# Side-chain edits in a minibinder for a Yersinia fimbrial chaperone

The target was alpha-related fimbriae chaperone 1 from Yersinia, or possibly one domain of it. Its site comprised an exposed strand edge and the surrounding loops and strands, against which an 84-residue minibinder laid its third strand, the preceding loop and its first helix. Nothing was measured in a laboratory: the structures and the effect of every edit were computed.

Target sequence: MMSRYTLPLLCLQLLFFVSENSYANLVADPTRTTIEGLQKNRTVRAYNSGDTPLYLDVTLVRIENPGEIAEIKTPIGEIKRPEMIFNPTRITLAPNQEREINLIPLQMPQQETLYRLYINPVLDLKPASLSAKPEQTISAPMILSIAYGVLIHHVPEKKMQRKSWSHQCVAEGIQLTATGNVRSQFTRLNLWSKKQKQKETEKSKSIYPGTPYIVPVKQLSGEADGVPFDLHCP

Starting binder: MDDRELIEEIIELFKKVRSIKDPEERYEAIKKALEEIAKKRGFSKFEVDEDFEKLNGSLGFELELRLKKPGETEYEIILIFLDI

Predicted structure:
Amino acid sequence: MMSRYTLPLLCLQLLFFVSENSYANLVADPTRTTIEGLQKNRTVRAYNSGDTPLYLDVTLVRIENPGEIAEIKTPIGEIKRPEMIFNPTRITLAPNQEREINLIPLQMPQQETLYRLYINPVLDLKPASLSAKPEQTISAPMILSIAYGVLIHHVPEKKMQRKSWSHQCVAEGIQLTATGNVRSQFTRLNLWSKKQKQKETEKSKSIYPGTPYIVPVKQLSGEADGVPFDLHCP
Amino acid sequence: MDDRELIEEIIELFKKVRSIKDPEERYEAIKKALEEIAKKRGFSKFEVDEDFEKLNGSLGFELELRLKKPGETEYEIILIFLDI
């Protein structure tokens, strides 16, 4: 009888300490990178700075509408001839352990292509042994998991890169088009609706080849690729 | 320094809010604190895309942060899962 009480008390005490002071914590580095052409040995580091094991699913998606906030994503496994692949797809990290995720270009891109590498902790790490016994009234700690969508620019070799853009006045506003093979970067944007005040103040934006963007204003000024501009549409 | 320090601030935020029992109050506290973190770090744009359900008795939240650092033209994405 005494051994039964000492065993539950010991388990409760161990769970108490683990519950209150333990976190699995994912760190990804870098969170943004550029790969030129067939550049080799590009990696993203995943590191567990927490006290408990961390289990990760890694996926790579191509962004079909680069530069837009609501991204349209195509997993590379659904692409017949992918231009970028990665490994590994699953990672286990003990506390203070790290692993490099390799980014592997397979083809020279014709124009800048945007990817996101999603590094997602998985929560179901144990069979139902802990969750199948509600009699063990464990005050499970609040579990915080942080995941990353690492941004990857795949661009032509630097000497082949060309930044160029144009605009067109359309009914909906000013259409910006990247006409080079890499994105044009717009900064210090000032948007004019007929009324002087701007409701949405997106001060910066990239316009990618193949993804024209309409700014819903008749006047737009700022810098494009470091060059001042001022656009008026009737 | 930037990303590691940001993650550490987010972790400390969740430690503070874990004791808030009302899900609506907890959500507002998280949102306000994330806005303050973004303002402190000088991000040019801050949006929260909320894929979490405000469920009474819910055990989890999922937040997608879309952040532009000062002078950057691209969004960084950090996803936050809170499983209770």

Each step edited the template, meaning the best design up to that point. Edited residues always belong to the binder.

## Step 1: tryptophan in place of Arg66

Arg66, in the second strand, rested against the target's Ile69. Predicted binding was essentially unchanged, and the template stood. Tryptophan kept that contact and also reached the target's Glu71, suggesting that either long side chain could cover this spot.

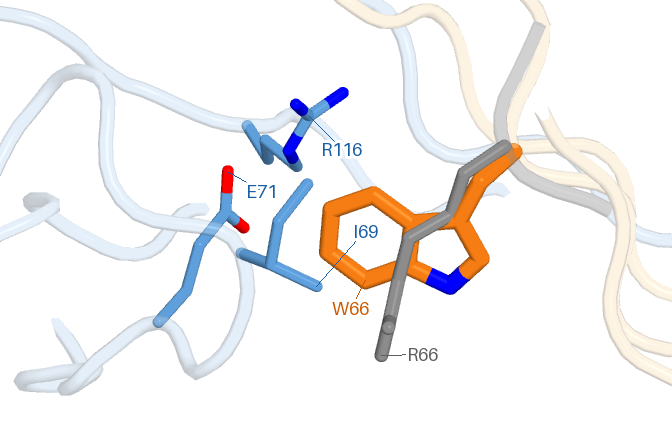
Tryptophan in place of Arg66 near target Ile69 and Glu71, with the old side chain gray, the new one orange and target residues blue. Only one of the repeated predictions is pictured each time, with dashes for its possible hydrogen bonds; only those that persist from model to model count as bonds in the text.

## Step 2: alanine in place of Phe14, leucine in place of Lys68, valine in place of Glu74

Helical Phe14 touched the target's Leu144, and strand residue Lys68 formed a salt bridge with its Glu202. In the loop, Glu74 paired with the target's Arg183 and hydrogen-bonded to its Ser206 and Tyr208. With these edits, predicted affinity slipped, so they were dropped. Alanine still touched Leu144, but both salt bridges vanished and the binder shifted. Valine's new nonpolar contacts may have been poor compensation, although no edit was isolated.

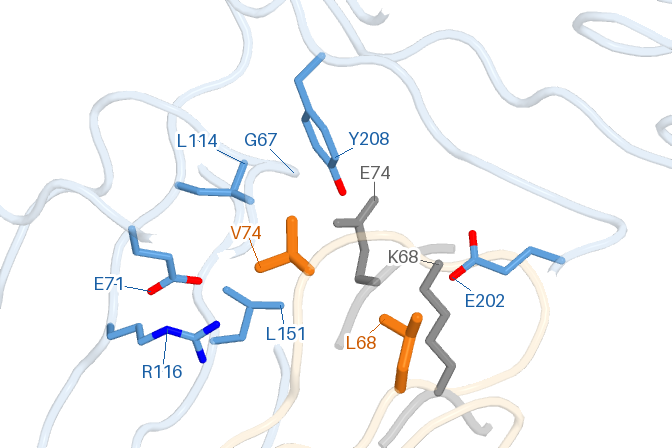
Valine in place of Glu74 and leucine in place of Lys68, with target Leu151, Glu202 and Tyr208.

## Step 3: aspartate in place of Glu76, isoleucine in place of Leu79, lysine in place of Phe81

Along the third strand, Glu76 only grazed the target, Leu79 lay against its Tyr118 and Ala147, and Phe81 against its Ser145 and Ala147. All told, the variant was predicted to bind more strongly and became the template. Asp76 formed a salt bridge with the target's Arg32, Ile79 kept leucine's contacts, and Lys81 hydrogen-bonded to the target's Asn120 and Pro121 backbone. The added polar contacts plausibly helped, but the credit could not be divided.

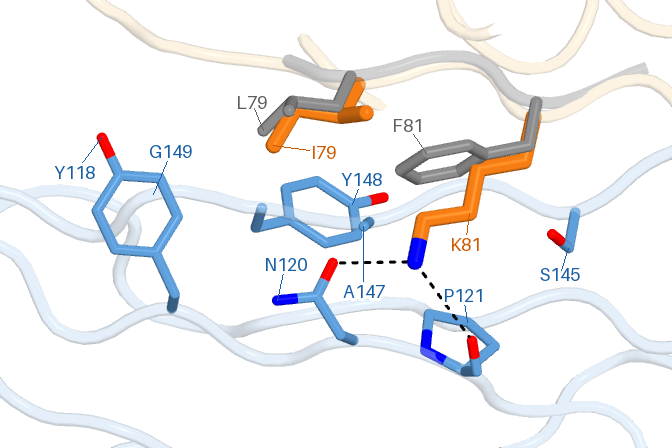
Lysine in place of Phe81 and isoleucine in place of Leu79, with target Tyr118, Asn120, Pro121 and Ala147.

## Step 4: methionine in place of Arg4

Arg4, in the first helix, leaned on the target's Val27. The computed result was parity with the template, which was retained. Methionine made the same contact, so the charge seemed dispensable.

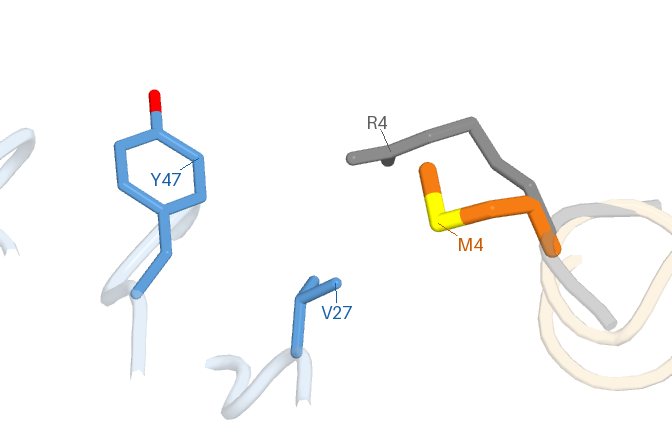
Methionine in place of Arg4, with target Val27 and Tyr47.

## Step 5: histidine in place of Arg26, leucine in place of Glu64, leucine in place of Ile79

Arg26, in the second helix, touched the target's Met142; Glu64, in the second strand, brushed its Lys73 and Tyr118; Ile79 met its Tyr118 and Ala147. The computation gave weaker binding, and the edits were discarded. His26 and Leu79 preserved the old contacts, while Leu64 made no lasting ones. The binder's Thr73 lost a backbone bond, but the contacts offered no clear explanation.

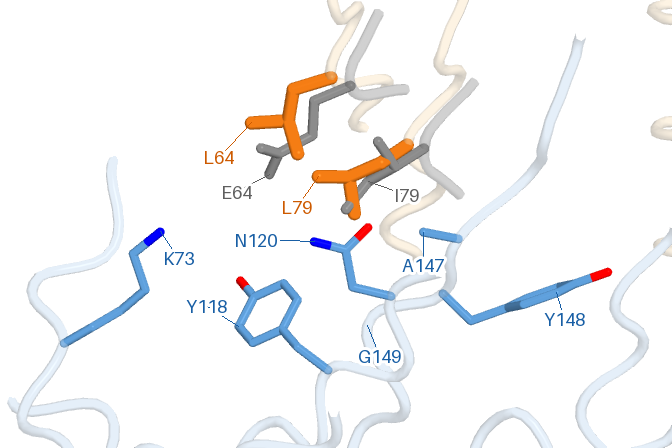
Leucine in place of both Ile79 and Glu64, with target Lys73, Tyr118 and Ala147.

## Step 6: tryptophan in place of Glu72, tyrosine in place of Glu74, threonine in place of Lys81

The two loop glutamates paired with the target's Arg32 and Arg183 respectively, and Lys81 bonded to its Asn120, Pro121 and Ser145. The variant showed greatly reduced binding in the prediction and was rejected. It could not be placed reliably, leaving its contacts unknown. Bulky aromatics may have suited this arginine-lined region badly, though threonine could have contributed.

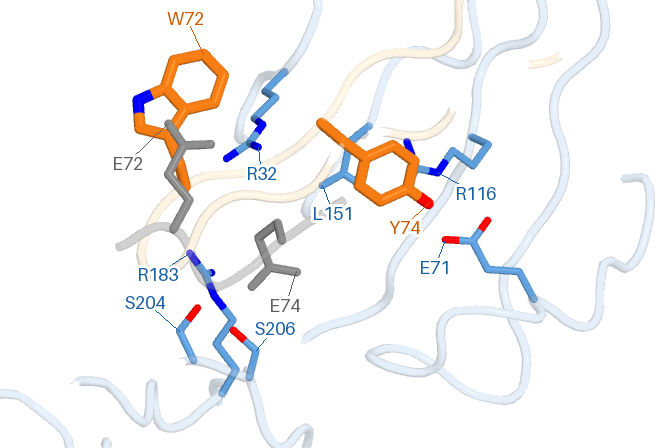
Tyrosine in place of Glu74 and tryptophan in place of Glu72, overlaid on the template's pose beside target Arg32 and Arg183.

## Step 7: leucine in place of Asp3

Asp3, just before the first helix, scarcely reached the target's Thr31. Modelled binding improved, and the edit entered the template. Leucine lightly touched both Thr31 and the target's Tyr148, while the binder's Asp76 gained a hydrogen bond to Thr31. A nonpolar group may have suited the neighbouring ring better, but such faint contacts made this uncertain.

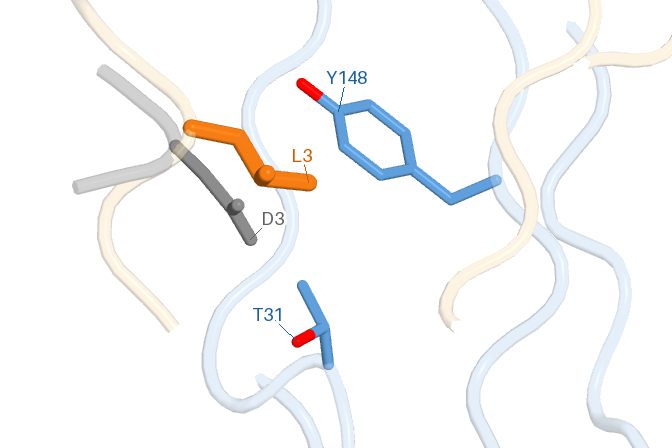
Leucine in place of Asp3, with target Thr31 and Tyr148.

## Step 8: leucine in place of Ile77

Ile77, in the third strand, lay against the target's Arg116 and paired through its backbone with the target's Gly149. Predicted affinity was preserved, and the template stayed. Leucine reproduced both interactions, so side-chain branching apparently mattered little.

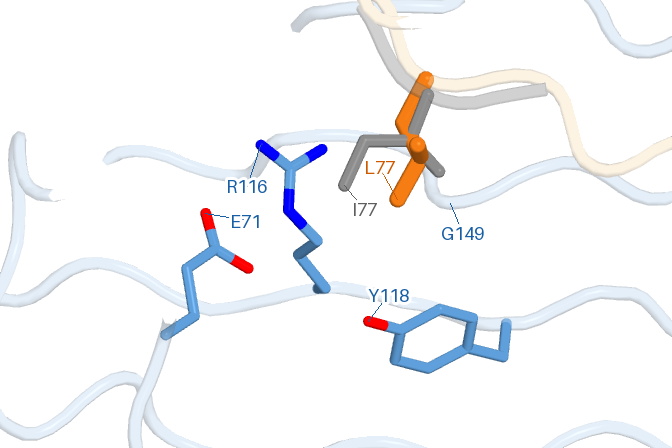
Leucine in place of Ile77, with target Arg116 and Gly149.

## Step 9: glutamate in place of Asp76, glutamine in place of Ile80, alanine in place of Lys81

Asp76 engaged the target's Thr31 and Arg32, Ile80 skimmed its Leu144 and Ser145, and Lys81 paired with the Ser145 backbone. Overall, the variant was expected to bind far more weakly and was set aside. Glu76 kept both polar bonds and Gln80 touched the target's Ala147, but Ala81 lost the backbone pairing, and the binder's Ile79 left the target's Tyr118. A loosened strand was one possible cause, attributable to no single edit.

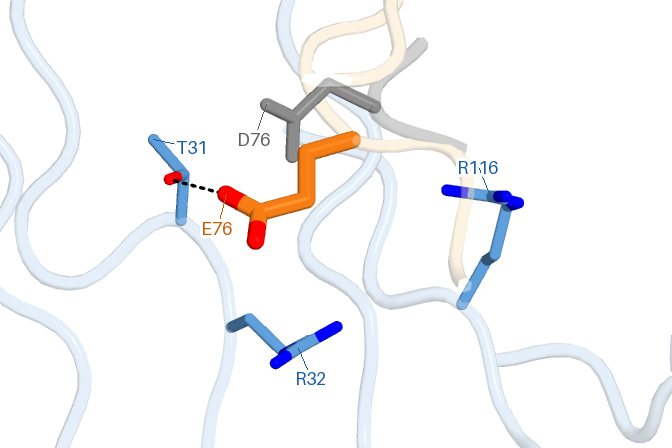
Glutamate in place of Asp76, with target Thr31 and Arg32.

## Step 10: arginine in place of Glu74

Glu74 lay against the target's Leu151 and His153 while bonding to its Arg183, Ser206 and Tyr208. The predicted result was a large loss relative to the template, which remained. Arginine forfeited those bonds and put a positive charge near the target's Arg32 and Arg183. This lone edit suggested that the pocket needed an acid, consistent with steps 2 and 6.

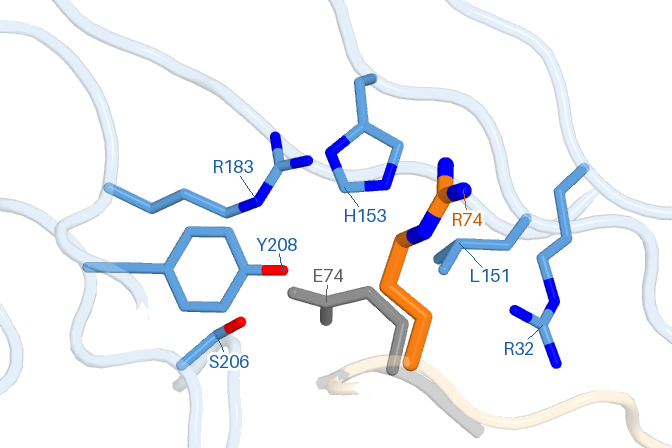
Arginine in place of Glu74, with target Arg32, Arg183, Ser206 and Tyr208.

## Step 11: glycine in place of Asp76

Asp76 hydrogen-bonded to the target's Thr31 and formed a salt bridge with its Arg32. Computed binding was weaker, and the edit was abandoned. Glycine could make neither side-chain bond, and its flexibility may also have unsettled the start of the strand.

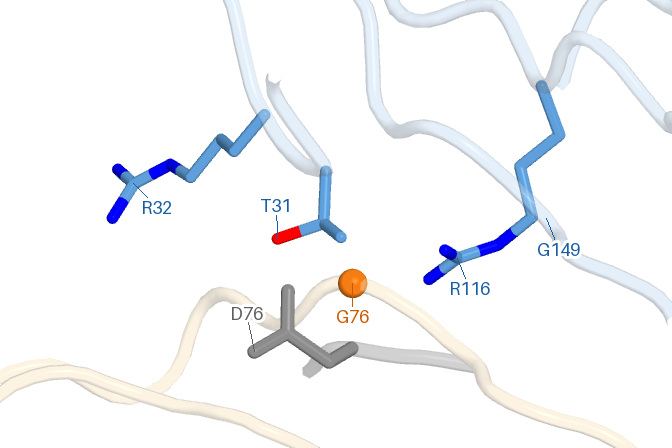
Glycine in place of Asp76, with target Thr31, Arg32 and Arg116.

## Step 12: asparagine in place of Ile7

Ile7, in the first helix, rested on the target's Ile146. The variant showed improved binding in the model and became the template. Asparagine hydrogen-bonded to the target's Asn25, Tyr148 and Leu26 backbone, while the binder's Ile10 took over the Ile146 contact. The amide probably satisfied polar groups that isoleucine could only cover.

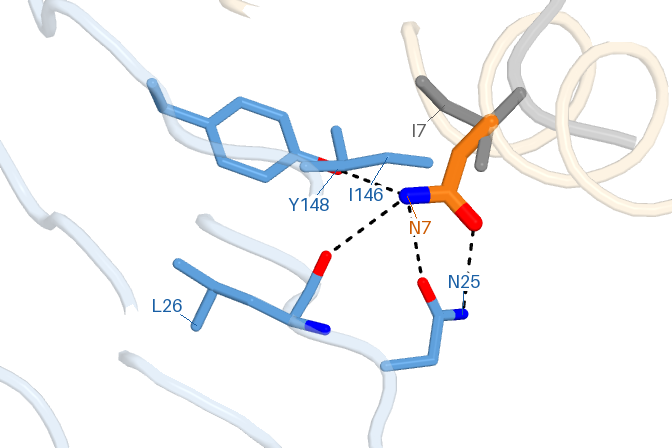
Asparagine in place of Ile7, with target Asn25, Leu26, Ile146 and Tyr148.

## Step 13: phenylalanine in place of Leu82

Leu82, late in the third strand, touched the target's Met142 and Leu144. Predicted binding was about the same, leaving the template in place. Phenylalanine gave up both contacts and only brushed the target's Ile143, implying that they had contributed little.

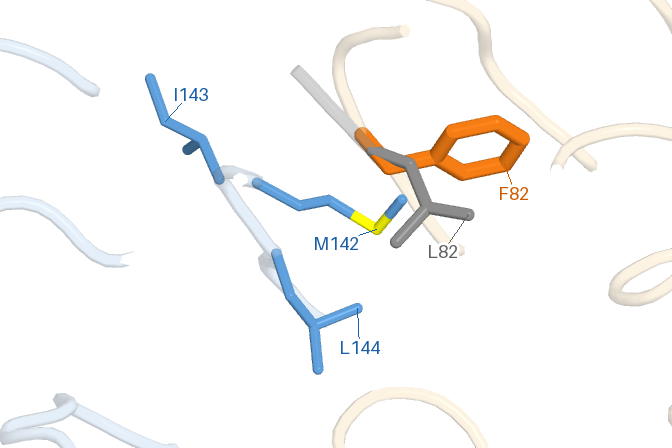
Phenylalanine in place of Leu82, with target Met142, Ile143 and Leu144.

## Step 14: phenylalanine in place of Asn7, tyrosine in place of Glu72, valine in place of Tyr75

Asn7 bonded to the target's Asn25, Leu26 and Tyr148, Glu72 paired with its Arg32, and the Tyr75 backbone bonded to its Arg116. With these edits, predicted affinity fell steeply, and none was kept. Val75 retained the backbone bond, but Phe7 and Tyr72 merely lay against Tyr148 and Arg32. Trading side-chain polar bonds for aromatic contact at two places probably accounted for much of the loss.

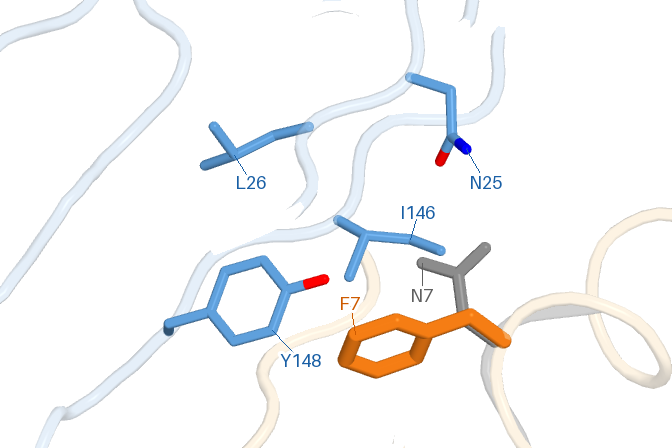
Phenylalanine in place of Asn7, with target Asn25, Leu26 and Tyr148.

## Step 15: lysine in place of Tyr75, phenylalanine in place of Leu82, valine in place of Ile84

Tyr75 held the target's Arg116 through its backbone, Leu82 touched the target's Met142 and Leu144, and terminal Ile84 made only glancing contact. All told, the variant was predicted to bind more strongly and became the template. Lys75 kept the backbone bond and, despite the nearby positive charge of Arg116, added a salt bridge to the target's Glu71 and a hydrogen bond to its Glu68 backbone. Phe82 had been neutral alone and Val84 made no lasting contact, so lysine was the likeliest contributor, though it was not tested alone.

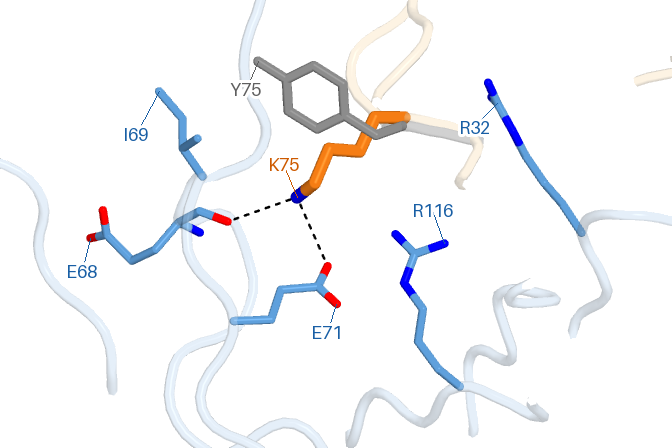
Lysine in place of Tyr75, with target Glu68, Glu71 and Arg116.

## The final design

The best design carried the edits from steps 3, 7, 12 and 15. It was predicted to bind far better than the starting binder, with a confidently modelled interface.

Final binder: MDLRELNEEIIELFKKVRSIKDPEERYEAIKKALEEIAKKRGFSKFEVDEDFEKLNGSLGFELELRLKKPGETEKDIIIIKFDV

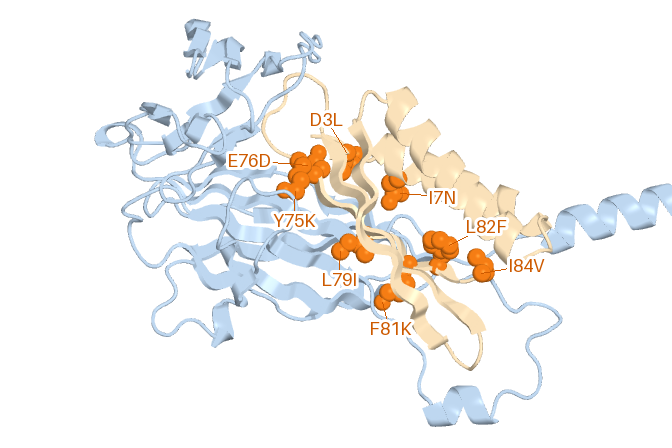
The final complex, with the target pale blue, the binder pale orange and side chains that differ from the start as orange spheres.

## What the predictions favored

The interface was built on backbone pairing of binder positions 77, 79, 81 and 83 with the target's Gly149, Ala147, Ser145 and Ile143. The predictions favored acids at binder positions 74 and 76, facing the target's Arg183 and Arg32, and, on evidence from combined edits, glutamate at 72 and lysine at 75, the latter reaching the target's Glu71. At the first helix, they favored asparagine at 7 and leucine at 3, both beside the target's Tyr148, with nonpolar residues at 10, 11 and 14 covering its Ile146 and Leu144. Binder positions 4, 66, 77 and 82 each tolerated the alternative tried.

The predictions argued against a positive charge at 74 and glycine at 76. Less directly, they disfavored aromatics at 7, 72 and 74, valine at 74, and combinations that broke the strand pairing.